Biochemist: The target is a DUF5615 family PIN-like protein from Saprospirales.

Target sequence: MEKLLADESVDFRIVAHLRESGYEIEAVVEINPSISDEEVLSLANKMGQVLITEDKDFGELTYRLRKPNQGIVLIRMSGLPIEEKIEKVLQVMQSYLPELRGRFTVISKDKVRIKDQK

Starting nanobody: QVKLQESGGGLVQPGGSLRLSCASSVPLFSIDSYGWYRQAPGKQRELVAGIQRSGFIEYADSVKGRFTISRDDAKNTVFLQMNSLTTEDTAVYYCNADYLVGVDFIDYWGQGTQVTVSS

Computed backbone of the complex, before any changes:
């Protein structure tokens, strides 16, 4: 099963529900909430973790600048009730988890897009 | 701009089958994903099935095992085969094409085709 790292931008209720559902997930806020985006990436790379973020700029820049990563999941559901976010993220993990490694994934209310990184 | 034209809707009895078609004005491989959505009166539009350029396929739980999405790249057409229909499947069905610009989704929608399941 793929290992996950959530940066500090991810609502911890999402982390908790993923963990309750049996996914192996760590959260930066539980490790060291003061580390930089580059340090978050370095940690995820060292530990072989797919990175989850709600930070549009961090996710987009990592993808666009082709920074080394083990997979990026960008959650784009700002303004939605937390229950909808949790439900959607759980559905994506159930359906797509093996496909997330090494790829750039964008999740919105109604959509998921999984793209190769060149 | 992408234009989408649905066809194949109509009236069918419970337990029946219909096949919807969505003709795309552009090659299917130029779009990240095609999908079928439906909206019943008084309800929110919901995803029924989606197929990504990579071939990855997603279904709503309510239609798994009964509906099949497919595509024919040579004909620029996406299909939805609907079997074992029930009255709960009554809705307007919309074809959708989408792709990312950066991290933002851009959508194109068809005008919809009515599916009515009734005795």
């Amino acid at each position: 099963m793929e290992k996950l790292l959530a940066d500090e931008s991810v609502d911890f209720r999402i982390v908790a529900h993923l963990r309750e559902s049996g996914y192996e997930i760590e959260a930066v806020v539980e490790i060291n909430p003061s580390i930089s985006d580059e340090e978050v990436l370095s940690l995820a790379n060292k530990m072989g973790q797919v990175l989850i973020t709600e930070d549009k700029d961090f996710g987009e820049l990592t993808y666009r600048l082709r920074k080394p990563n083990q997979g990026i999941v960008l959650i784009r559901m700002s303004g939605l009730p937390i229950e909808e976010k949790i439900e959607k993220v759980l559905q994506v993990m159930q359906s797509y988890l093996p496909e997330l490694r090494g790829r750039f994934t964008v999740i919105s209310k109604d959509k998921v897009r999984i793209k190769d990184q060149k | 701009q992408v234009k989408l034209q649905e066809s194949g809707g109509g009236l069918v009895q419970p337990g029946g089958s219909l096949r919807l078609s969505c003709a795309s004005s552009v090659p299917l491989f130029s779009i990240d994903s095609y999908g079928w959505y439906r909206q019943a009166p008084g309800k929110q539009r919901e995803l029924v099935a989606g197929i990504q350029r990579s071939g990855f396929i997603e279904y709503a739980d309510s239609v798994k095992g009964r509906f099949t999405i497919s595509r024919d790249d040579a004909k620029n057409t996406v299909f939805l085969q609907m079997n074992s229909l029930t009255t709960e499947d009554t809705a307007v069905y919309y074809c959708n094409a989408d792709y990312l610009v950066g991290v933002d989704f851009i959508d194109y929608w068809g005008q919809g085709t009515q599916v009515t399941v009734s005795s």

All structures and effects on binding here are computed, not measured.

What happens with Q52Y and L100W in the nanobody?

Structural biologist: This candidate is predicted to bind much worse. In CDR2, Y52 moves a hydrogen bond from the backbone of target V112 to that of I114. In CDR3, W100 keeps leucine's contacts and adds target F104, but some neighboring packing on target K111 is lost. The larger rings may disturb the fit.

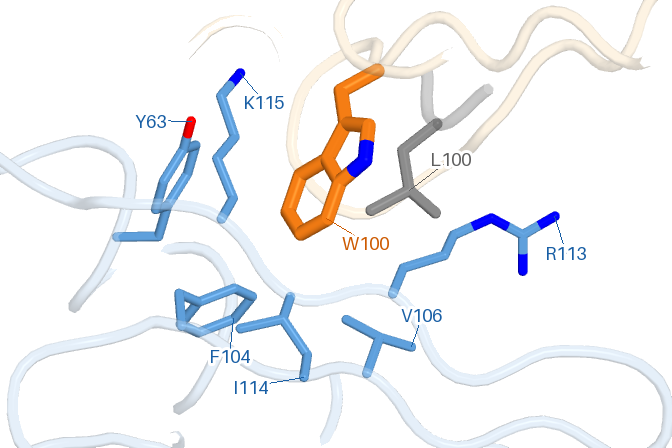
L100W is shown near target F104, V106, R113 and K115, with the old side chain gray, the new one orange and target residues blue. Throughout, dashed lines are the polar contacts of just the one model drawn; some don't hold up in repeat predictions, and the text doesn't count them.

Biochemist: What about F56Y with V103L?

Structural biologist: The pair is predicted to destabilize the complex greatly. In the baseline, CDR2's F56 rests against target Y96 and E99, while CDR3's V103 nestles among target K56, E60, L74 and F104. Leucine may be too large there, but the candidate has no reliable pose to confirm that.

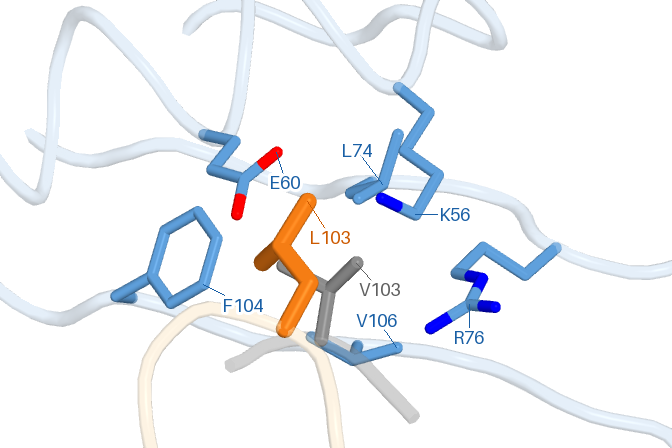
V103L is shown among target K56, E60, L74 and F104.

Biochemist: And D98L with D107L, both in CDR3?

Structural biologist: Predicted binding is far worse. Both aspartates form salt bridges with target K111, and D98 also pairs with target R113. The new arrangement is uncertain, but leucine cannot balance those positive charges, which probably explains the loss.

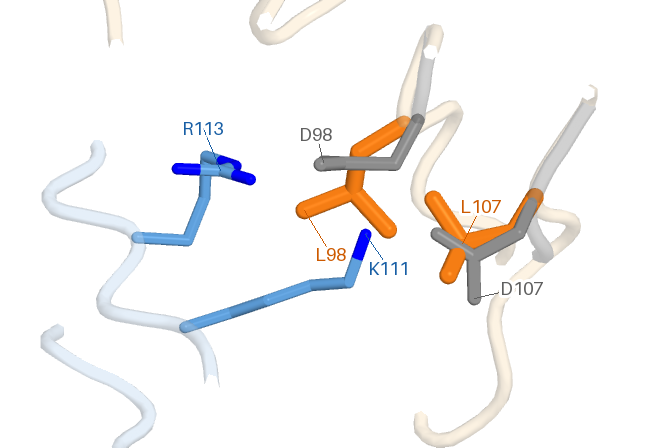
D98L and D107L are overlaid on the baseline pose beside target K111 and R113.

Biochemist: How do L100M and D104S fare?

Structural biologist: They are predicted to destabilize the complex. Methionine reaches target F104 and retains K115, but gives up leucine's contacts with V106 and R113. Serine loses the salt bridge to target R76 and finds no lasting partner. Either loss could matter.

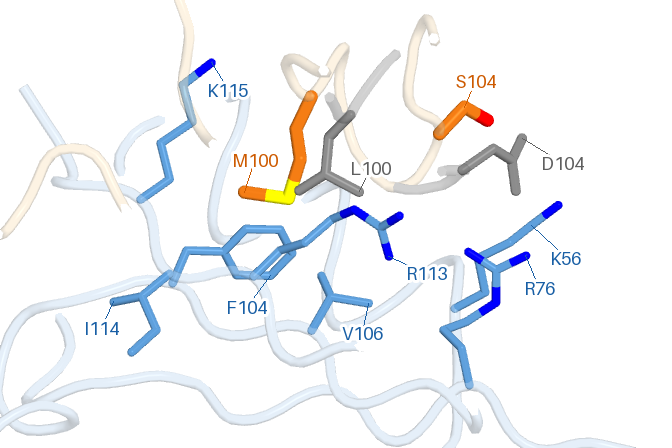
L100M and D104S appear with target R76, F104, V106, R113 and K115.

Biochemist: Suppose the changes are Q52W and V103E?

Structural biologist: That candidate is predicted to bind much worse, and its placement is unresolved. Tryptophan may not reproduce glutamine's hydrogen bond to the target backbone. Glutamate would bring a negative charge into valine's partly hydrophobic site, close to target E60.

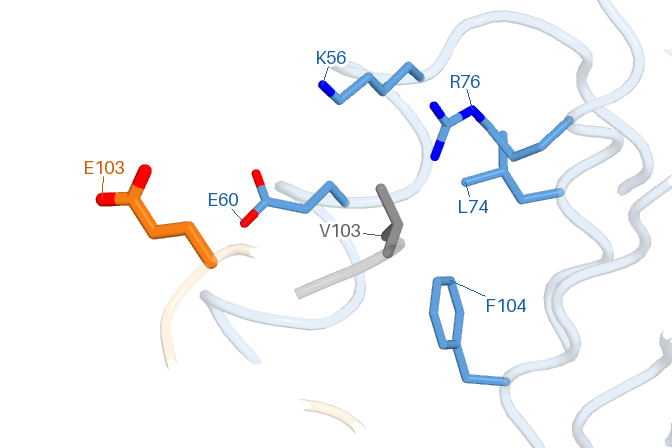
V103E is overlaid on the baseline pose among target K56, E60, L74 and F104.

Biochemist: What do D104S and F105W do together?

Structural biologist: They are predicted to destabilize the complex severely, leaving no dependable pose. In the baseline, CDR3's F105 lies against target V106, S108, K111 and R113. Tryptophan might crowd that surface, while serine again removes the charge that pairs with target R76.

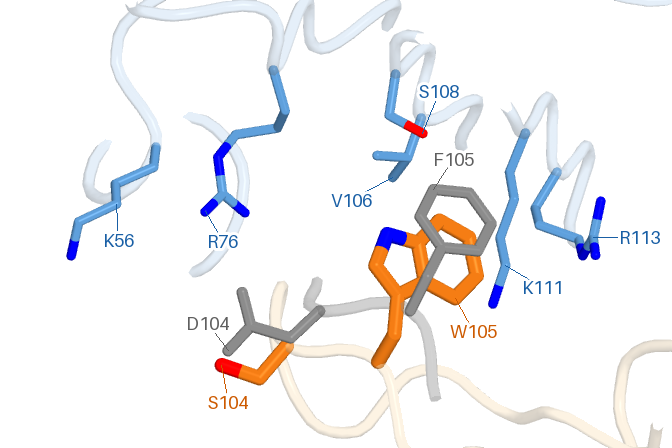
F105W and D104S are shown with target R76, V106, S108, K111 and R113.

Biochemist: How about E58V and F105D?

Structural biologist: Binding is predicted to be worse. In CDR2, E58 only grazes the target, whereas V58 packs against target Y96 and E99. D105 forms a salt bridge with target K111 but loses the ring's broad packing. The nanobody also shifts, and its Q52 loses the hydrogen bond to target V112. The new contacts apparently cannot compensate.

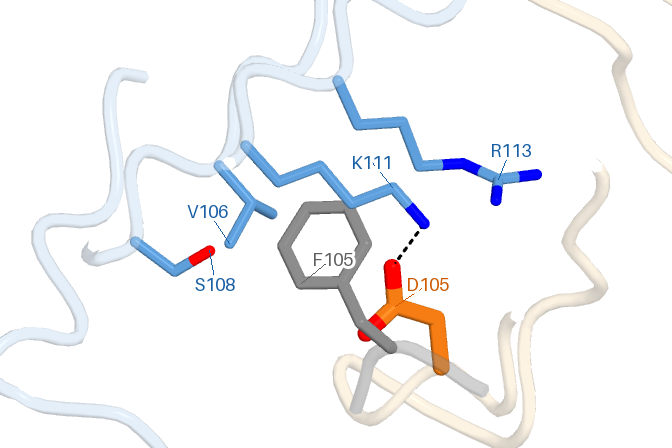
F105D appears beside target V106, S108, K111 and R113.

Biochemist: What follows from L100E and V103D?

Structural biologist: The complex is predicted to be strongly destabilized. The baseline's L100 lies against target V106, R113 and K115, and its V103 touches target L74 and F104. No trustworthy pose emerges, but burying carboxylates in place of these hydrophobic groups is probably costly, even with basic residues nearby.

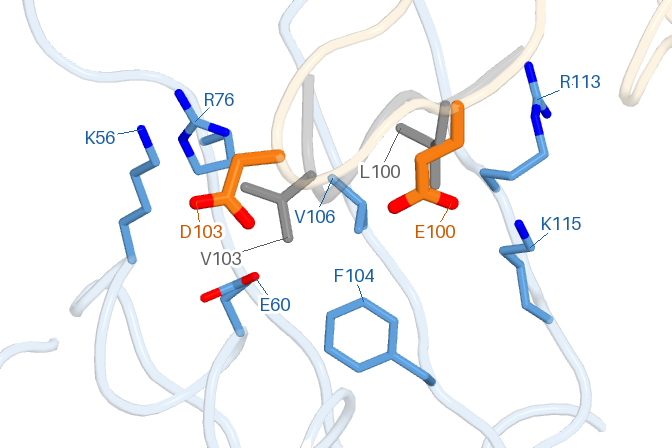
V103D and L100E are overlaid on the baseline pose near target E60, F104, V106, R113 and K115.

Biochemist: And F56H with L100F?

Structural biologist: This candidate is predicted to bind worse. Histidine keeps the packing against target Y96 and E99 and adds hydrogen bonds to both. F100 retains leucine's partners and adds target F104. Although binder D32 leaves target R113, the contacts do not really explain the decline.

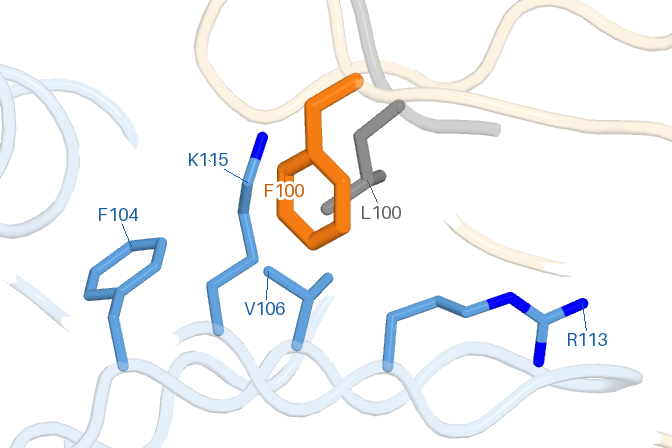
L100F is shown against target F104, V106, R113 and K115.

Biochemist: What is the effect of S33E and F105E?

Structural biologist: Much worse binding is predicted, with no clear docking arrangement. S33, in CDR1, only brushes target R113. Glutamates might seem suited to target K111 and R113, but those side chains also have hydrocarbon stretches, which probably favor the ring of binder F105.

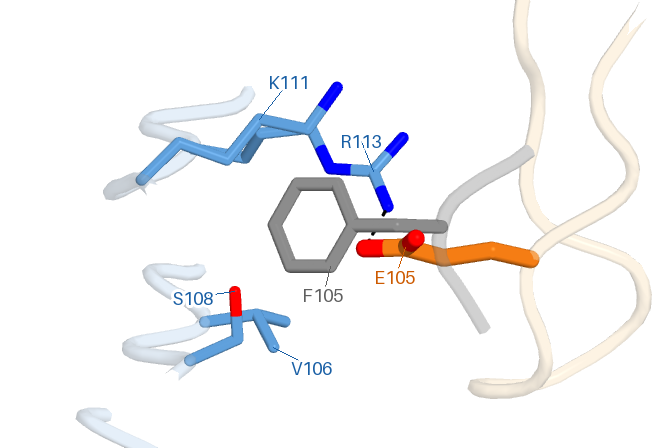
F105E appears with target V106, S108, K111 and R113.

Biochemist: What about D32N and D98S?

Structural biologist: They are predicted to destabilize the complex greatly. In the baseline, CDR1's D32 touches target R113, and binder D98 bridges to target K111 and R113. The candidate cannot be placed reliably, but removing two negative charges beside this basic patch is a plausible cause.

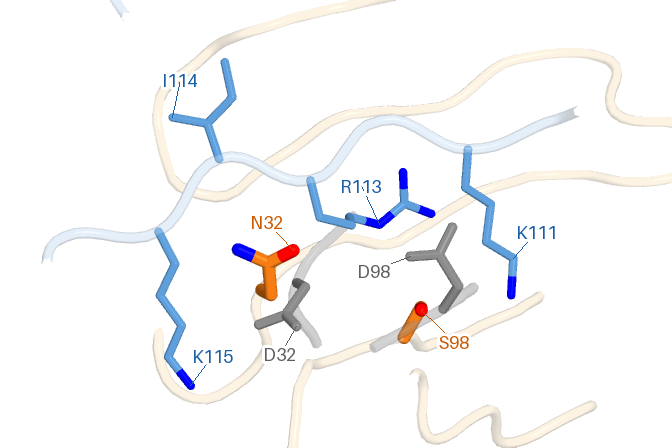
D98S and D32N are shown near target K111, R113 and K115.

Biochemist: How does S33A with F56L compare?

Structural biologist: It is predicted to bind better and becomes the baseline. A33 packs against target R113, which serine hardly reaches. L56 keeps target E99 and trades Y96 for I114, while binder D32 and L100 lose contact with target R113. Compact nonpolar side chains may fit better here, though neither change is tested alone.

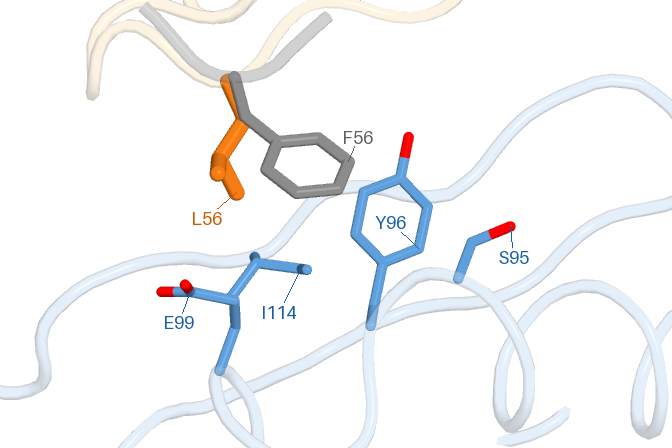
F56L appears beside target Y96, E99 and I114.

Biochemist: From that baseline, what do D32E and Q52Y do?

Structural biologist: Predicted binding becomes far worse. In this baseline, D32 forms a salt bridge with target K115, and Q52 hydrogen-bonds to the backbone of target V112 and I114. The candidate's geometry is uncertain, but tyrosine probably cannot match an amide that donates and accepts hydrogen bonds along a strand.

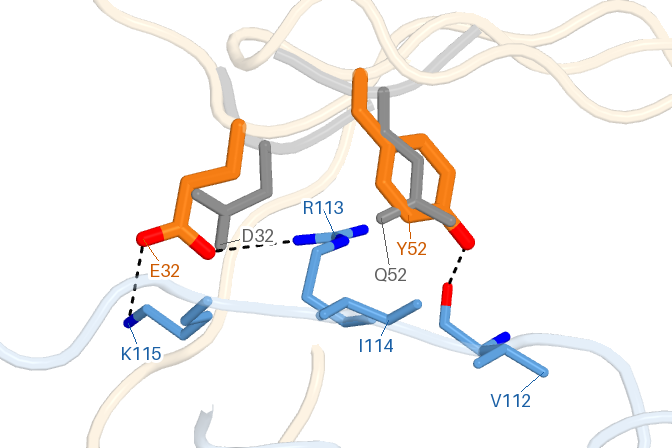
Q52Y and D32E are shown along target V112, R113, I114 and K115.

Biochemist: And S54I with Y99R?

Structural biologist: These changes are predicted to stabilize the complex greatly, and both join the baseline. In CDR2, I54 packs against target I114, which serine only skims. Neither tyrosine nor arginine at CDR3 position 99 holds a steady target contact, but neighboring L100 gains packing with target F104 and a backbone hydrogen bond to K115. Binder F105 loses target S108. Better hydrophobic coverage and a subtle loop adjustment could both contribute.

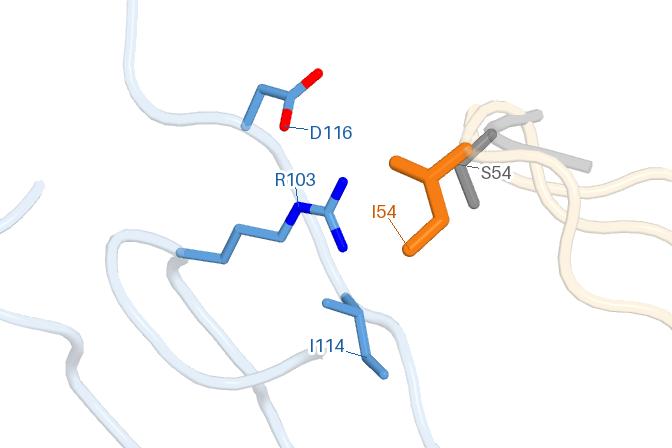
S54I is shown near target R103, I114 and D116.

Biochemist: What happens with A33K and L100I?

Structural biologist: The candidate is predicted to bind worse. Lysine still touches target R113 but sets a positive charge beside it. Isoleucine gains target R113 while losing F104 and the backbone hydrogen bond to K115. Both charge repulsion and the altered branching are plausible causes.

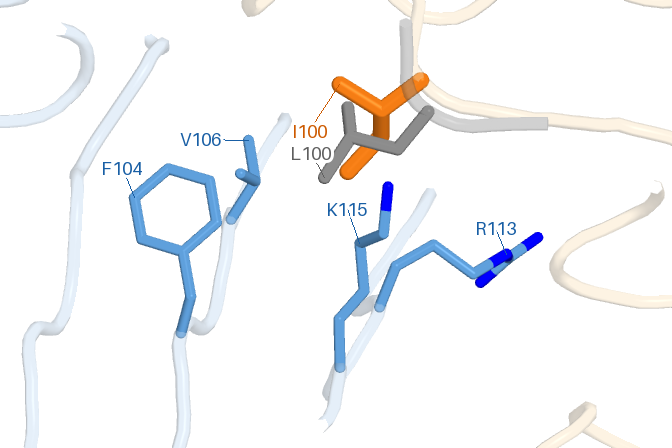
L100I appears with target F104, V106, R113 and K115.

Biochemist: How about D32E with L56Y?

Structural biologist: A large destabilization of the complex is predicted. E32 preserves the salt bridge to target K115. L56 touches target Y96 and E99 in this baseline, whereas tyrosine keeps only Y96. Binder L100 also loses its packing with target F104 and K115, suggesting that the larger residues unsettle the wider interface.

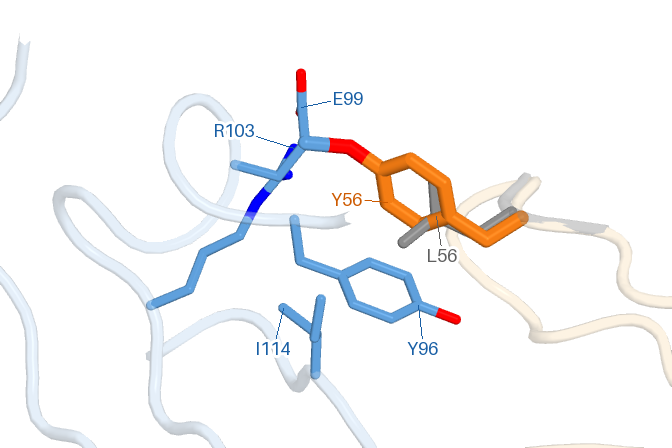
L56Y is shown near target Y96, E99, R103 and I114.

Biochemist: And A33S with I54S?

Structural biologist: Restoring both serines is predicted to make binding much worse. S33 still touches target R113, but S54 scarcely reaches target I114. That points toward the isoleucine's packing being important, although the paired change does not isolate it.

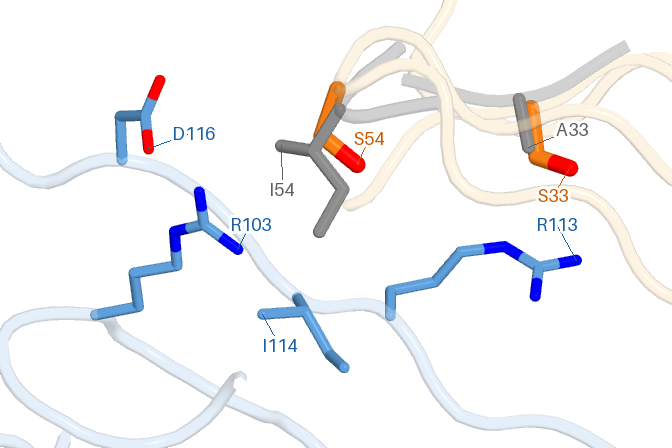
I54S and A33S appear with target R103, R113, I114 and D116.

Biochemist: Which design comes out best overall?

Structural biologist: The one carrying S33A, S54I, F56L and Y99R, which is predicted to bind far better than the starting nanobody and has a confidently modelled interface.

Final sequence: QVKLQESGGGLVQPGGSLRLSCASSVPLFSIDAYGWYRQAPGKQRELVAGIQRIGLIEYADSVKGRFTISRDDAKNTVFLQMNSLTTEDTAVYYCNADRLVGVDFIDYWGQGTQVTVSS

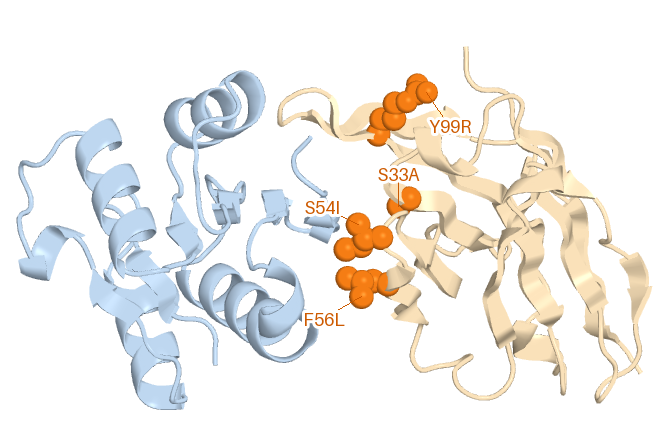
The whole final complex shows the target in pale blue and the binder in pale orange, with side chains changed from the start as orange spheres.

Biochemist: So what does this target want from a binder?

Structural biologist: The predictions favor charge pairing and closely fitted hydrophobic groups around the target's stretch from K111 to K115. Binder aspartates supply the charges: D98 pairs with target K111 and R113, D107 with K111, D32 with K115, and D104 with the target's loop residue R76. Binder Q52 offers an amide to the strand's backbone.

For packing, they favor small A33 against target R113, I54 against target I114, and L56 against target Y96 and E99. In CDR3, L100 covers target F104, V106 and K115, V103 sits by target L74 and F104, and F105 spans target V106, K111 and R113.

They disfavor removing the aspartates, putting charges at binder positions 33, 100, 103 or 105, and introducing aromatic rings at 52 or 100 or tyrosine at 56. Because the changes all come in pairs, each preference for a single position remains an inference.